Side-chain swaps in a minibinder against a DUF3558 protein

The target is a DUF3558 domain-containing protein from Streptomycetaceae: MRIPPNRRTSLPALAIMGALLSGCSGSTHSATDPLKHPCTLLDTAEGRAVVQPSTGSGEEIVNHEVSECAHKEADLYVALAHAPYTRTSFQHVVDGTWGNRPAVRKPGLGDAAYGFRESGHEPALLDVLKGDRLVQITAPTLATAERTARAVLQGLA

The starting design is a 77-residue minibinder: MTAAEEHKELLNSLLEEFKKTAADPGGAMRAKRIARLFLNAAAEIADEMPDDEELKKLRDERLKEFREVLDKIKKSE

Folding the sequences together gives this model.
């Protein structure tokens, strides 16, 4: 039988009260609704990598229809539509893109994904469907958008 | 709420957010993303509510408003 070491040294009592408040703040992070706090989807090692050079948590822009995390320094934006999407309604979004850029199918990202390469002054766009959740990503390059999608989709169970 | 009311609310809400976002300095890319959702909501009315002529008339009115806003944005560019 292995004996757990050092249990009695864990309670220098008054300092623990402050640590509990800090711990509570960290613990509530795992229960966060991404439609209310979309930037939490990028609060991972992968997310922090794709948002460089941004150093903050991002700006949350949430209304009745869309929840967006904006990292302006990285020119990177993640938007979640609140309404549910089917594969058919997702295709309508992809087909309804402004501009002349062809959609590029991206297999292996969610249930369906289509990307639009950056061109001139236009950033890359990526639409991803996972379950009934539509995610729209804007990034400087399509490669960065795809990395961002992989990070975001891990938080969309 | 009825299916027709849900479609109407979504369409109206997305147009309102588009107008508000398009007027915001620095909101052009977000407005584009909302516009794509609005156009999908309009298309879904034809697919899911094909026999609701009143809702289709509303859709057409909102598409006209959308186009007018878009034309104003393009003229100020």
């Amino acid at each position: 039988m292995r004996i757990p070491p050092n249990r009695r040294t864990s309670l220098p009592a008054l300092a623990i009260m402050g640590a509990l408040l800090s711990g509570c703040s960290g613990s509530t992070h795992s229960a966060t609704d991404p439609l209310k706090h979309p930037c939490t989807l990028l609060d991972t090692a992968e997310g922090r990598a794709v948002v460089q050079p941004s150093t903050g948590s991002g700006e949350e822009i949430v209304n009745h229809e869309v929840s967006e995390c904006a990292h302006k320094e990285a020119d990177l934006y993640v938007a979640l539509a609140h309404a549910p999407y089917t594969r058919t309604s997702f295709q309508h979004v992809v087909d309804g893109t402004w501009g002349n850029r062809p959609a590029v199918r991206k297999p292996g990202l969610g249930d369906a994904a289509y990307g639009f390469r950056e061109s001139g002054h236009e950033p890359a766009l990526l639409d991803v469907l996972k379950g009934d959740r539509l995610v729209q990503i804007t990034a400087p390059t399509l490669a960065t958008a795809e990395r961002t999608a992989r990070a975001v989709l891990q938080g969309l169970a | 709420m009825t299916a027709a009311e849900e479609h109407k609310e979504l369409l109206n809400s997305l147009l309102e957010e588009f107008k508000k976002t398009a007027a915001d300095p620095g909101g052009a890319m977000r407005a584009k993303r909302i516009a794509r959702l609005f156009l999908n909501a309009a298309a879904e009315i034809a697919d899911e509510m094909p026999d609701d002529e009143e809702l289709k008339k509303l859709r057409d009115e909102r598409l006209k408003e959308f186009r007018e806003v878009l034309d104003k944005i393009k003229k100020s560019e």

Every structure and every change in binding here comes from computation, not measurement.

Q: What does A35G, in the binder's second helix, do?

A: Predicted binding is stronger. Alanine rests against target W98, whereas glycine only grazes it, and binder L37 gains contact with target V93. Losing the methyl group may let the helix settle more comfortably. This variant becomes the current lead.

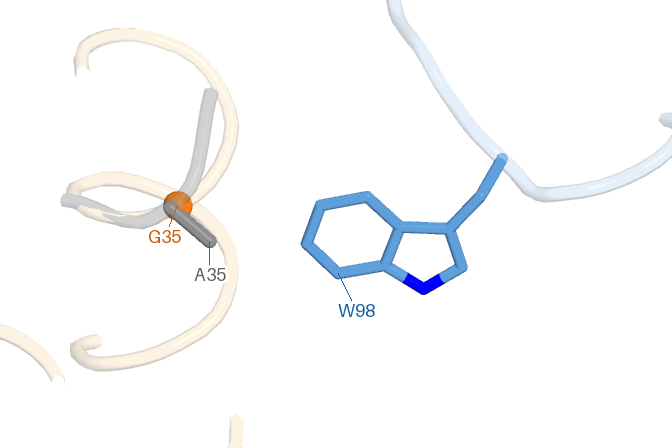
A35G beside target W98, with the old side chain in gray, the new in orange and target residues in blue. The close-ups each come from a single predicted structure, whose polar contacts are dashed; the text counts only contacts that most of the models share.

Q: How does S13H, in the first helix, fare?

A: It gives a poorer predicted binder. Serine hydrogen bonds to target E65, and a bulkier ring may not reproduce that bond, though the variant cannot be placed reliably enough to tell.

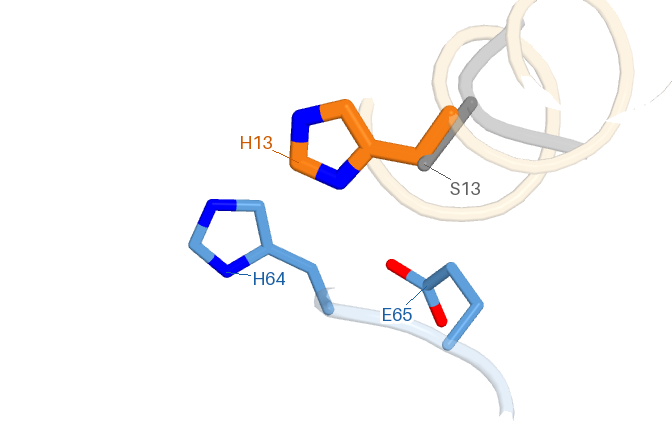
S13H with target H64 and E65.

Q: What about N40L with D47T, both in the second helix?

A: The modelled interaction gets much weaker. In the current lead, N40 lies against target S89, H92 and V93, and D47 hydrogen bonds to that same histidine. The new contacts are uncertain; crowding by leucine or loss of the bond could each contribute.

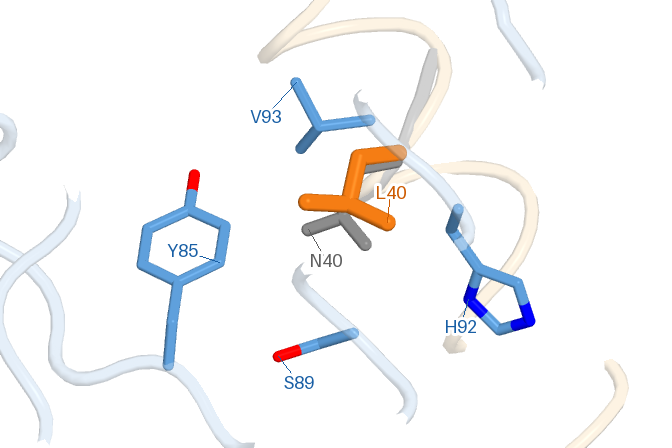
N40L, overlaid on the earlier pose, with target Y85, S89, H92 and V93.

Q: Suppose the second helix takes two tyrosines, R33Y and G35Y?

A: This variant is expected to be a far weaker binder, with no dependable pose. Binder R33 forms a salt bridge with target E68, hydrogen bonds to T138 and touches Y77 and Q136. One tyrosine removes that charge, while the other may crowd target W98.

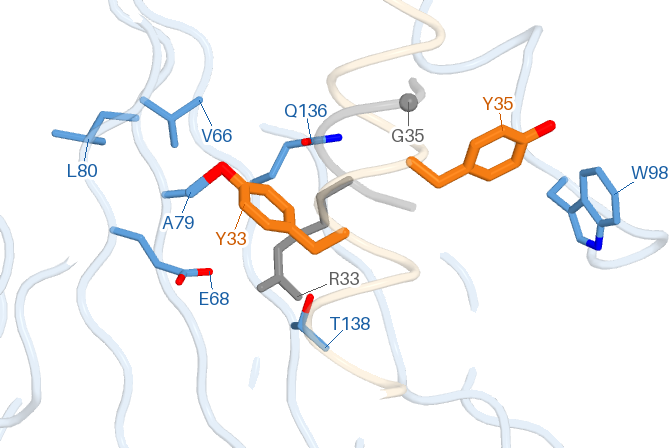
R33Y and G35Y with target E68, W98, Q136 and T138.

Q: What follows from R33I together with F66Y, in the third helix?

A: Predicted binding is far weaker. Isoleucine cannot form the salt bridge to target E68, and F66Y adds a hydroxyl to a ring that leans on target W98. The new arrangement is unclear, and the two effects cannot be separated.

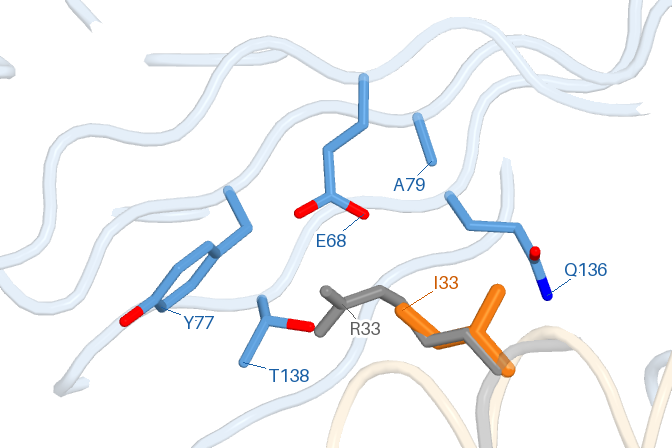
R33I, overlaid on the earlier pose, with target E68, Y77, Q136 and T138.

Q: And the neighbouring swaps G35I and R36N?

A: The variant is predicted to bind much more weakly, and its placement is unresolved. Binder R36 pairs with the charge of target D127, hydrogen bonds to T97 and the V93 backbone, and lies along V93 and W98. Asparagine is neutral and probably too short for this network, while isoleucine adds bulk near target W98.

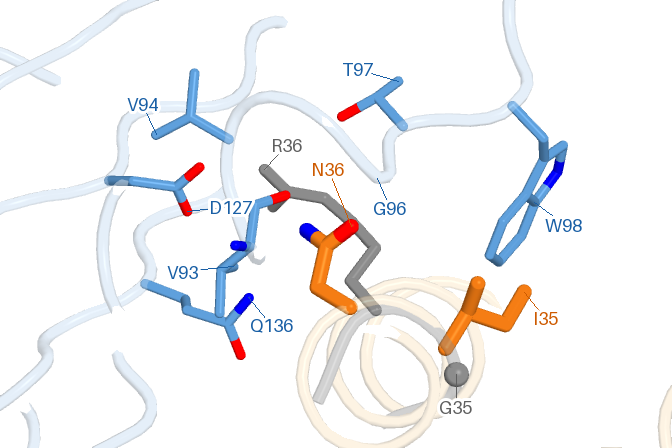
R36N and G35I, overlaid on the earlier pose, with target V93, T97, W98 and D127.

Q: How do two small polar residues, R33S and N40T, compare?

A: They make a far poorer predicted binder, whose contacts cannot be assigned. Serine lacks arginine's reach and charge toward target E68, and threonine brings a branched side chain to the position facing target H92 and V93. Either could matter.

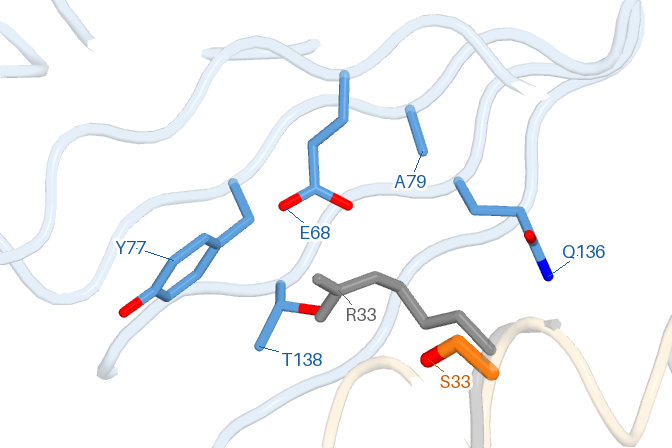
R33S, overlaid on the earlier pose, with target E68, Y77, Q136 and T138.

Q: What if L14F, in the first helix, accompanies D47T?

A: The modelled interaction weakens sharply, leaving no trustworthy pose. Binder L14 sits against target E65, where a ring may fit badly. Both variants containing D47T fare poorly, which could reflect the aspartate's bond to target H92, but neither isolates it.

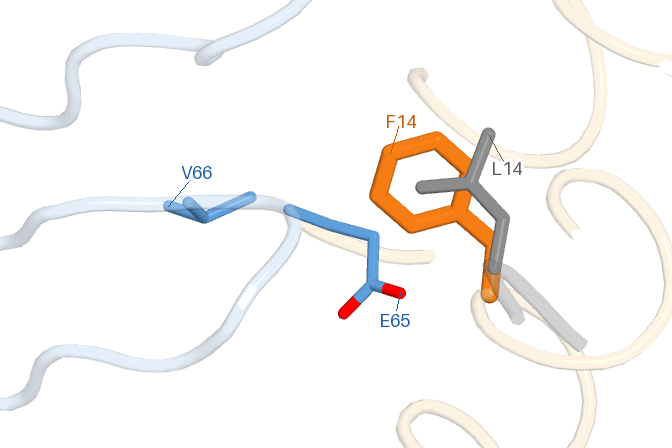
L14F with target E65 and V66.

Q: What happens with M29I and G35A, in the second helix?

A: Predicted binding is weaker. Binder M29 touches target P123, and where isoleucine would sit is uncertain. G35A undoes the earlier favourable swap beside target W98, which could account for the loss without any cost from M29I.

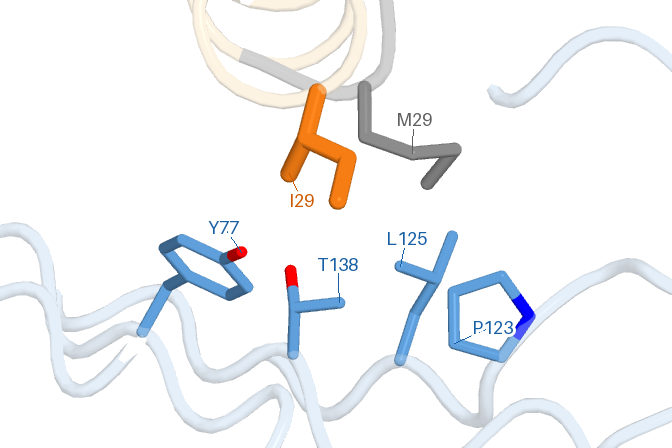
M29I with target Y77, P123, L125 and T138.

Q: What does L37Y do, midway along the second helix?

A: The result is expected to be a much weaker binder. Leucine makes a nonpolar contact with target V93. Tyrosine may be too large for that space, although no reliable structure confirms it.

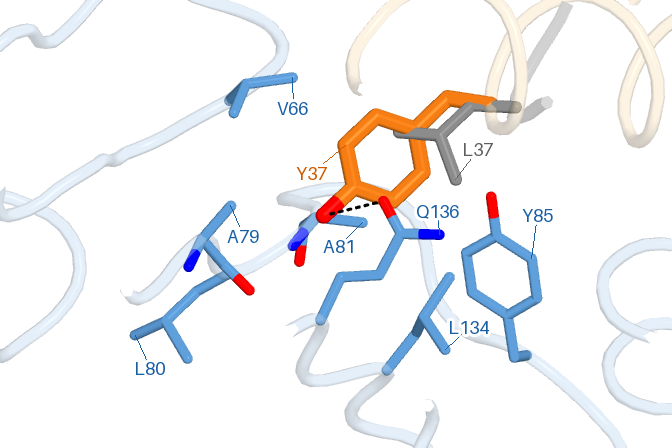
L37Y with target V66, A81, L134 and Q136.

Q: And R33Y by itself?

A: It is predicted to bind far more weakly. The tyrosine's position is unresolved, but this time the loss belongs to one swap. Arginine's links to target E68 and T138 probably anchor the binder in a way a neutral ring cannot.

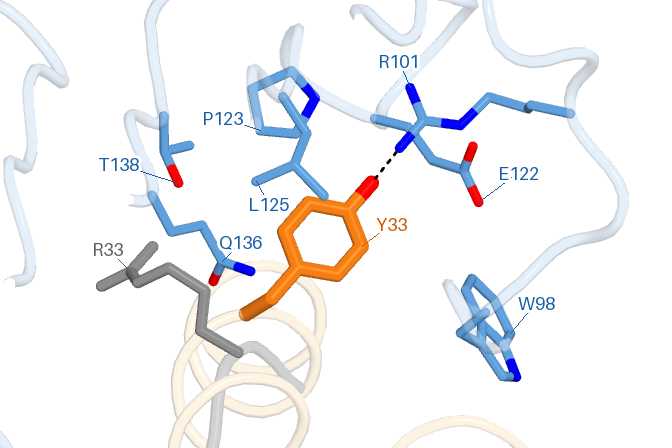
R33Y with target W98, P123, L125, Q136 and T138.

Q: What comes of L10H in the first helix and M29Q in the second?

A: Predicted binding is much stronger. Binder position 10 only brushes the target, at E65 before and at E65 and A83 after. Glutamine touches target P123 as methionine does, and binder E77 comes near the like-charged target E122. These contacts do not explain the gain, and neither swap can be credited alone. Both join A35G in the current lead.

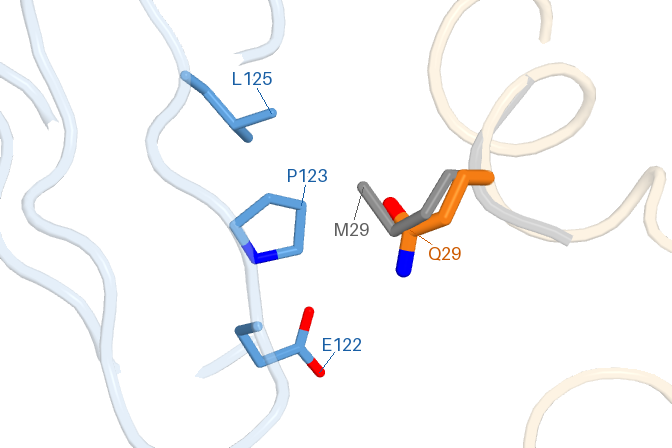
M29Q with target E122, P123 and L125.

Q: How does that design respond to H10R and L37I?

A: It becomes a far poorer predicted binder. The arginine finds no lasting partner, and the binder shifts, with position 37 leaving target V93 for V66, A81 and L134. Binder S13 and E17 lose their hydrogen bonds to target E65 and N63. E17 instead bonds to the backbone of target H64 and approaches the negative E65. This rearrangement may be the cost.

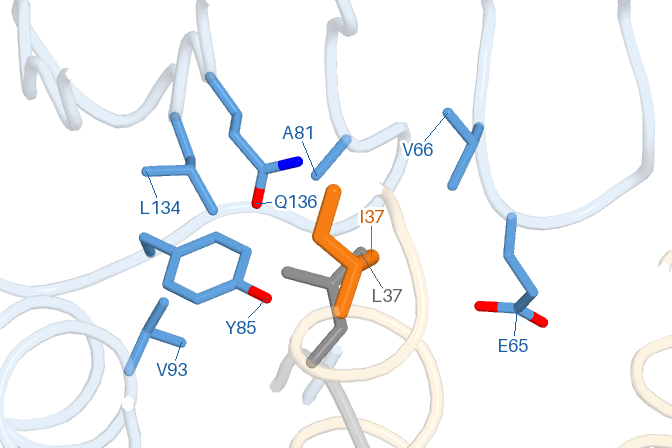
L37I with target V66, A81, V93 and L134.

Q: What about L37F alone?

A: The modelled interaction gets far weaker. The ring trades target V93 for V66, A79, A81, L134 and Q136. Again the binder shifts, its E17 gaining bonds to target H64 while the bonds to target E65 and N63 disappear. Broader contact at one position apparently does not repay disturbing the others.

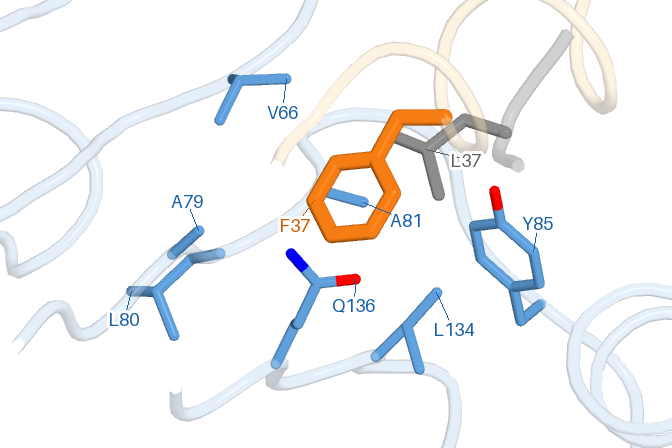
L37F with target V66, A79, A81, L134 and Q136.

Q: Where do D24E, in a binder loop, and N40A take us?

A: This variant is predicted to bind more tightly. Neither residue at position 24 holds a target contact. Alanine keeps target H92 and V93 but leaves S89. Binder E17 gains a bond to the target H64 backbone, binder Q29 leaves target P123, and binder E77 moves away from target E122. A smaller residue at 40 may seat better, though its effect is not isolated. The current lead takes both swaps.

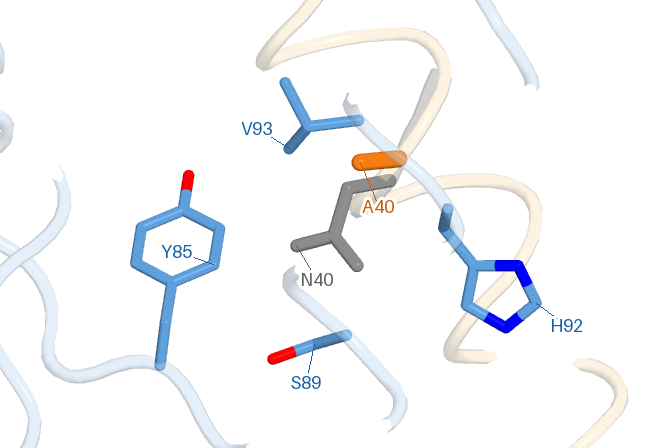
N40A with target Y85, S89, H92 and V93.

Q: What do two lysines, R33K and the third-helix swap L70K, do?

A: Predicted binding is about the same. Binder K33 keeps the links to target E68, Q136 and T138, touching L125 instead of Y77, which suggests that a long, positive side chain is what matters. Binder K70 still lies against target W98, which gains binder F18 as a neighbour but loses R36 and L39. Neither swap is carried forward.

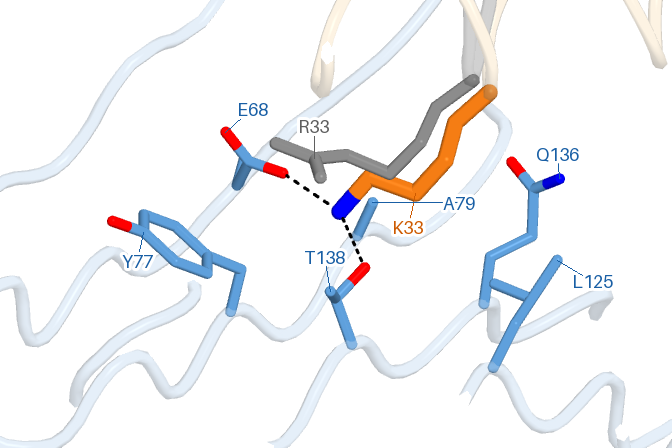
R33K with target E68, Y77, L125, Q136 and T138.

Q: How about E17Y, in the first helix, with A40V?

A: The pair is expected to give a weaker binder. Tyrosine touches target N63 and V66 but lacks glutamate's hydrogen bonds to N63 and H64. Valine adds target Y85 and S89, yet binder R36 and L37 no longer nestle against target V93, and binder R33 loses its bond to target Q136. Lost bonds and added bulk are both plausible causes.

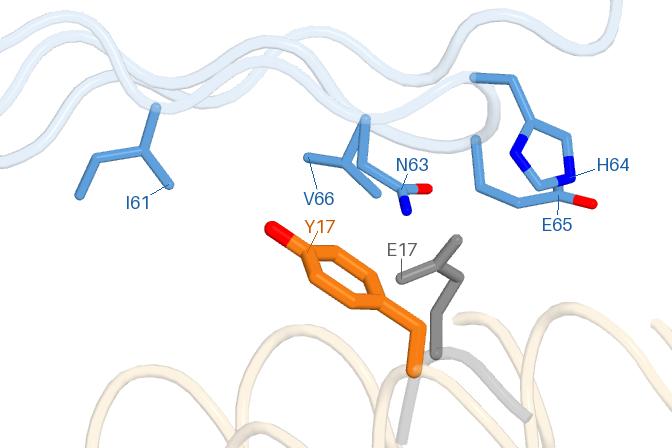
E17Y with target N63, H64, E65 and V66.

The best design overall carries L10H, D24E, M29Q, A35G and N40A, and is a far better predicted binder than the start, with a confidently modelled interface: MTAAEEHKEHLNSLLEEFKKTAAEPGGAQRAKRIGRLFLAAAAEIADEMPDDEELKKLRDERLKEFREVLDKIKKSE

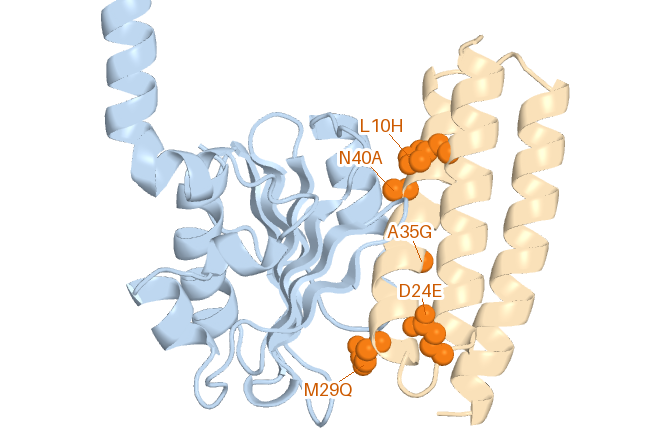
The whole final complex, with the target pale blue, the binder pale orange and side chains that differ from the start as orange spheres.

For this target, the predictions favour two long, positive side chains on the binder's second helix. Position 33 pairs with target E68, as arginine or, in the one variant tried, lysine. Binder R36 reaches target D127, T97 and the V93 backbone. Around them, the preference is for glycine at 35 beside target W98, leucine at 37 against target V93, and probably a small residue such as alanine at 40.

On the first helix, the predictions favour S13 and E17 as hydrogen-bond partners for the target's N63 to E65 loop, with binder L14 alongside. Binder K32, L39, F66 and L70 gather around target W98, while binder A43 and D47 meet target H92. Histidine at 10 and glutamine at 29 are favoured as a pair, for unclear reasons.

The predictions argue against removing the charge at 33, and probably at 36, against aromatic rings at 37 and against giving up the first helix's hydrogen bonds. Extra bulk at 35 or 40 also looks unfavourable, though most of that evidence comes from paired swaps.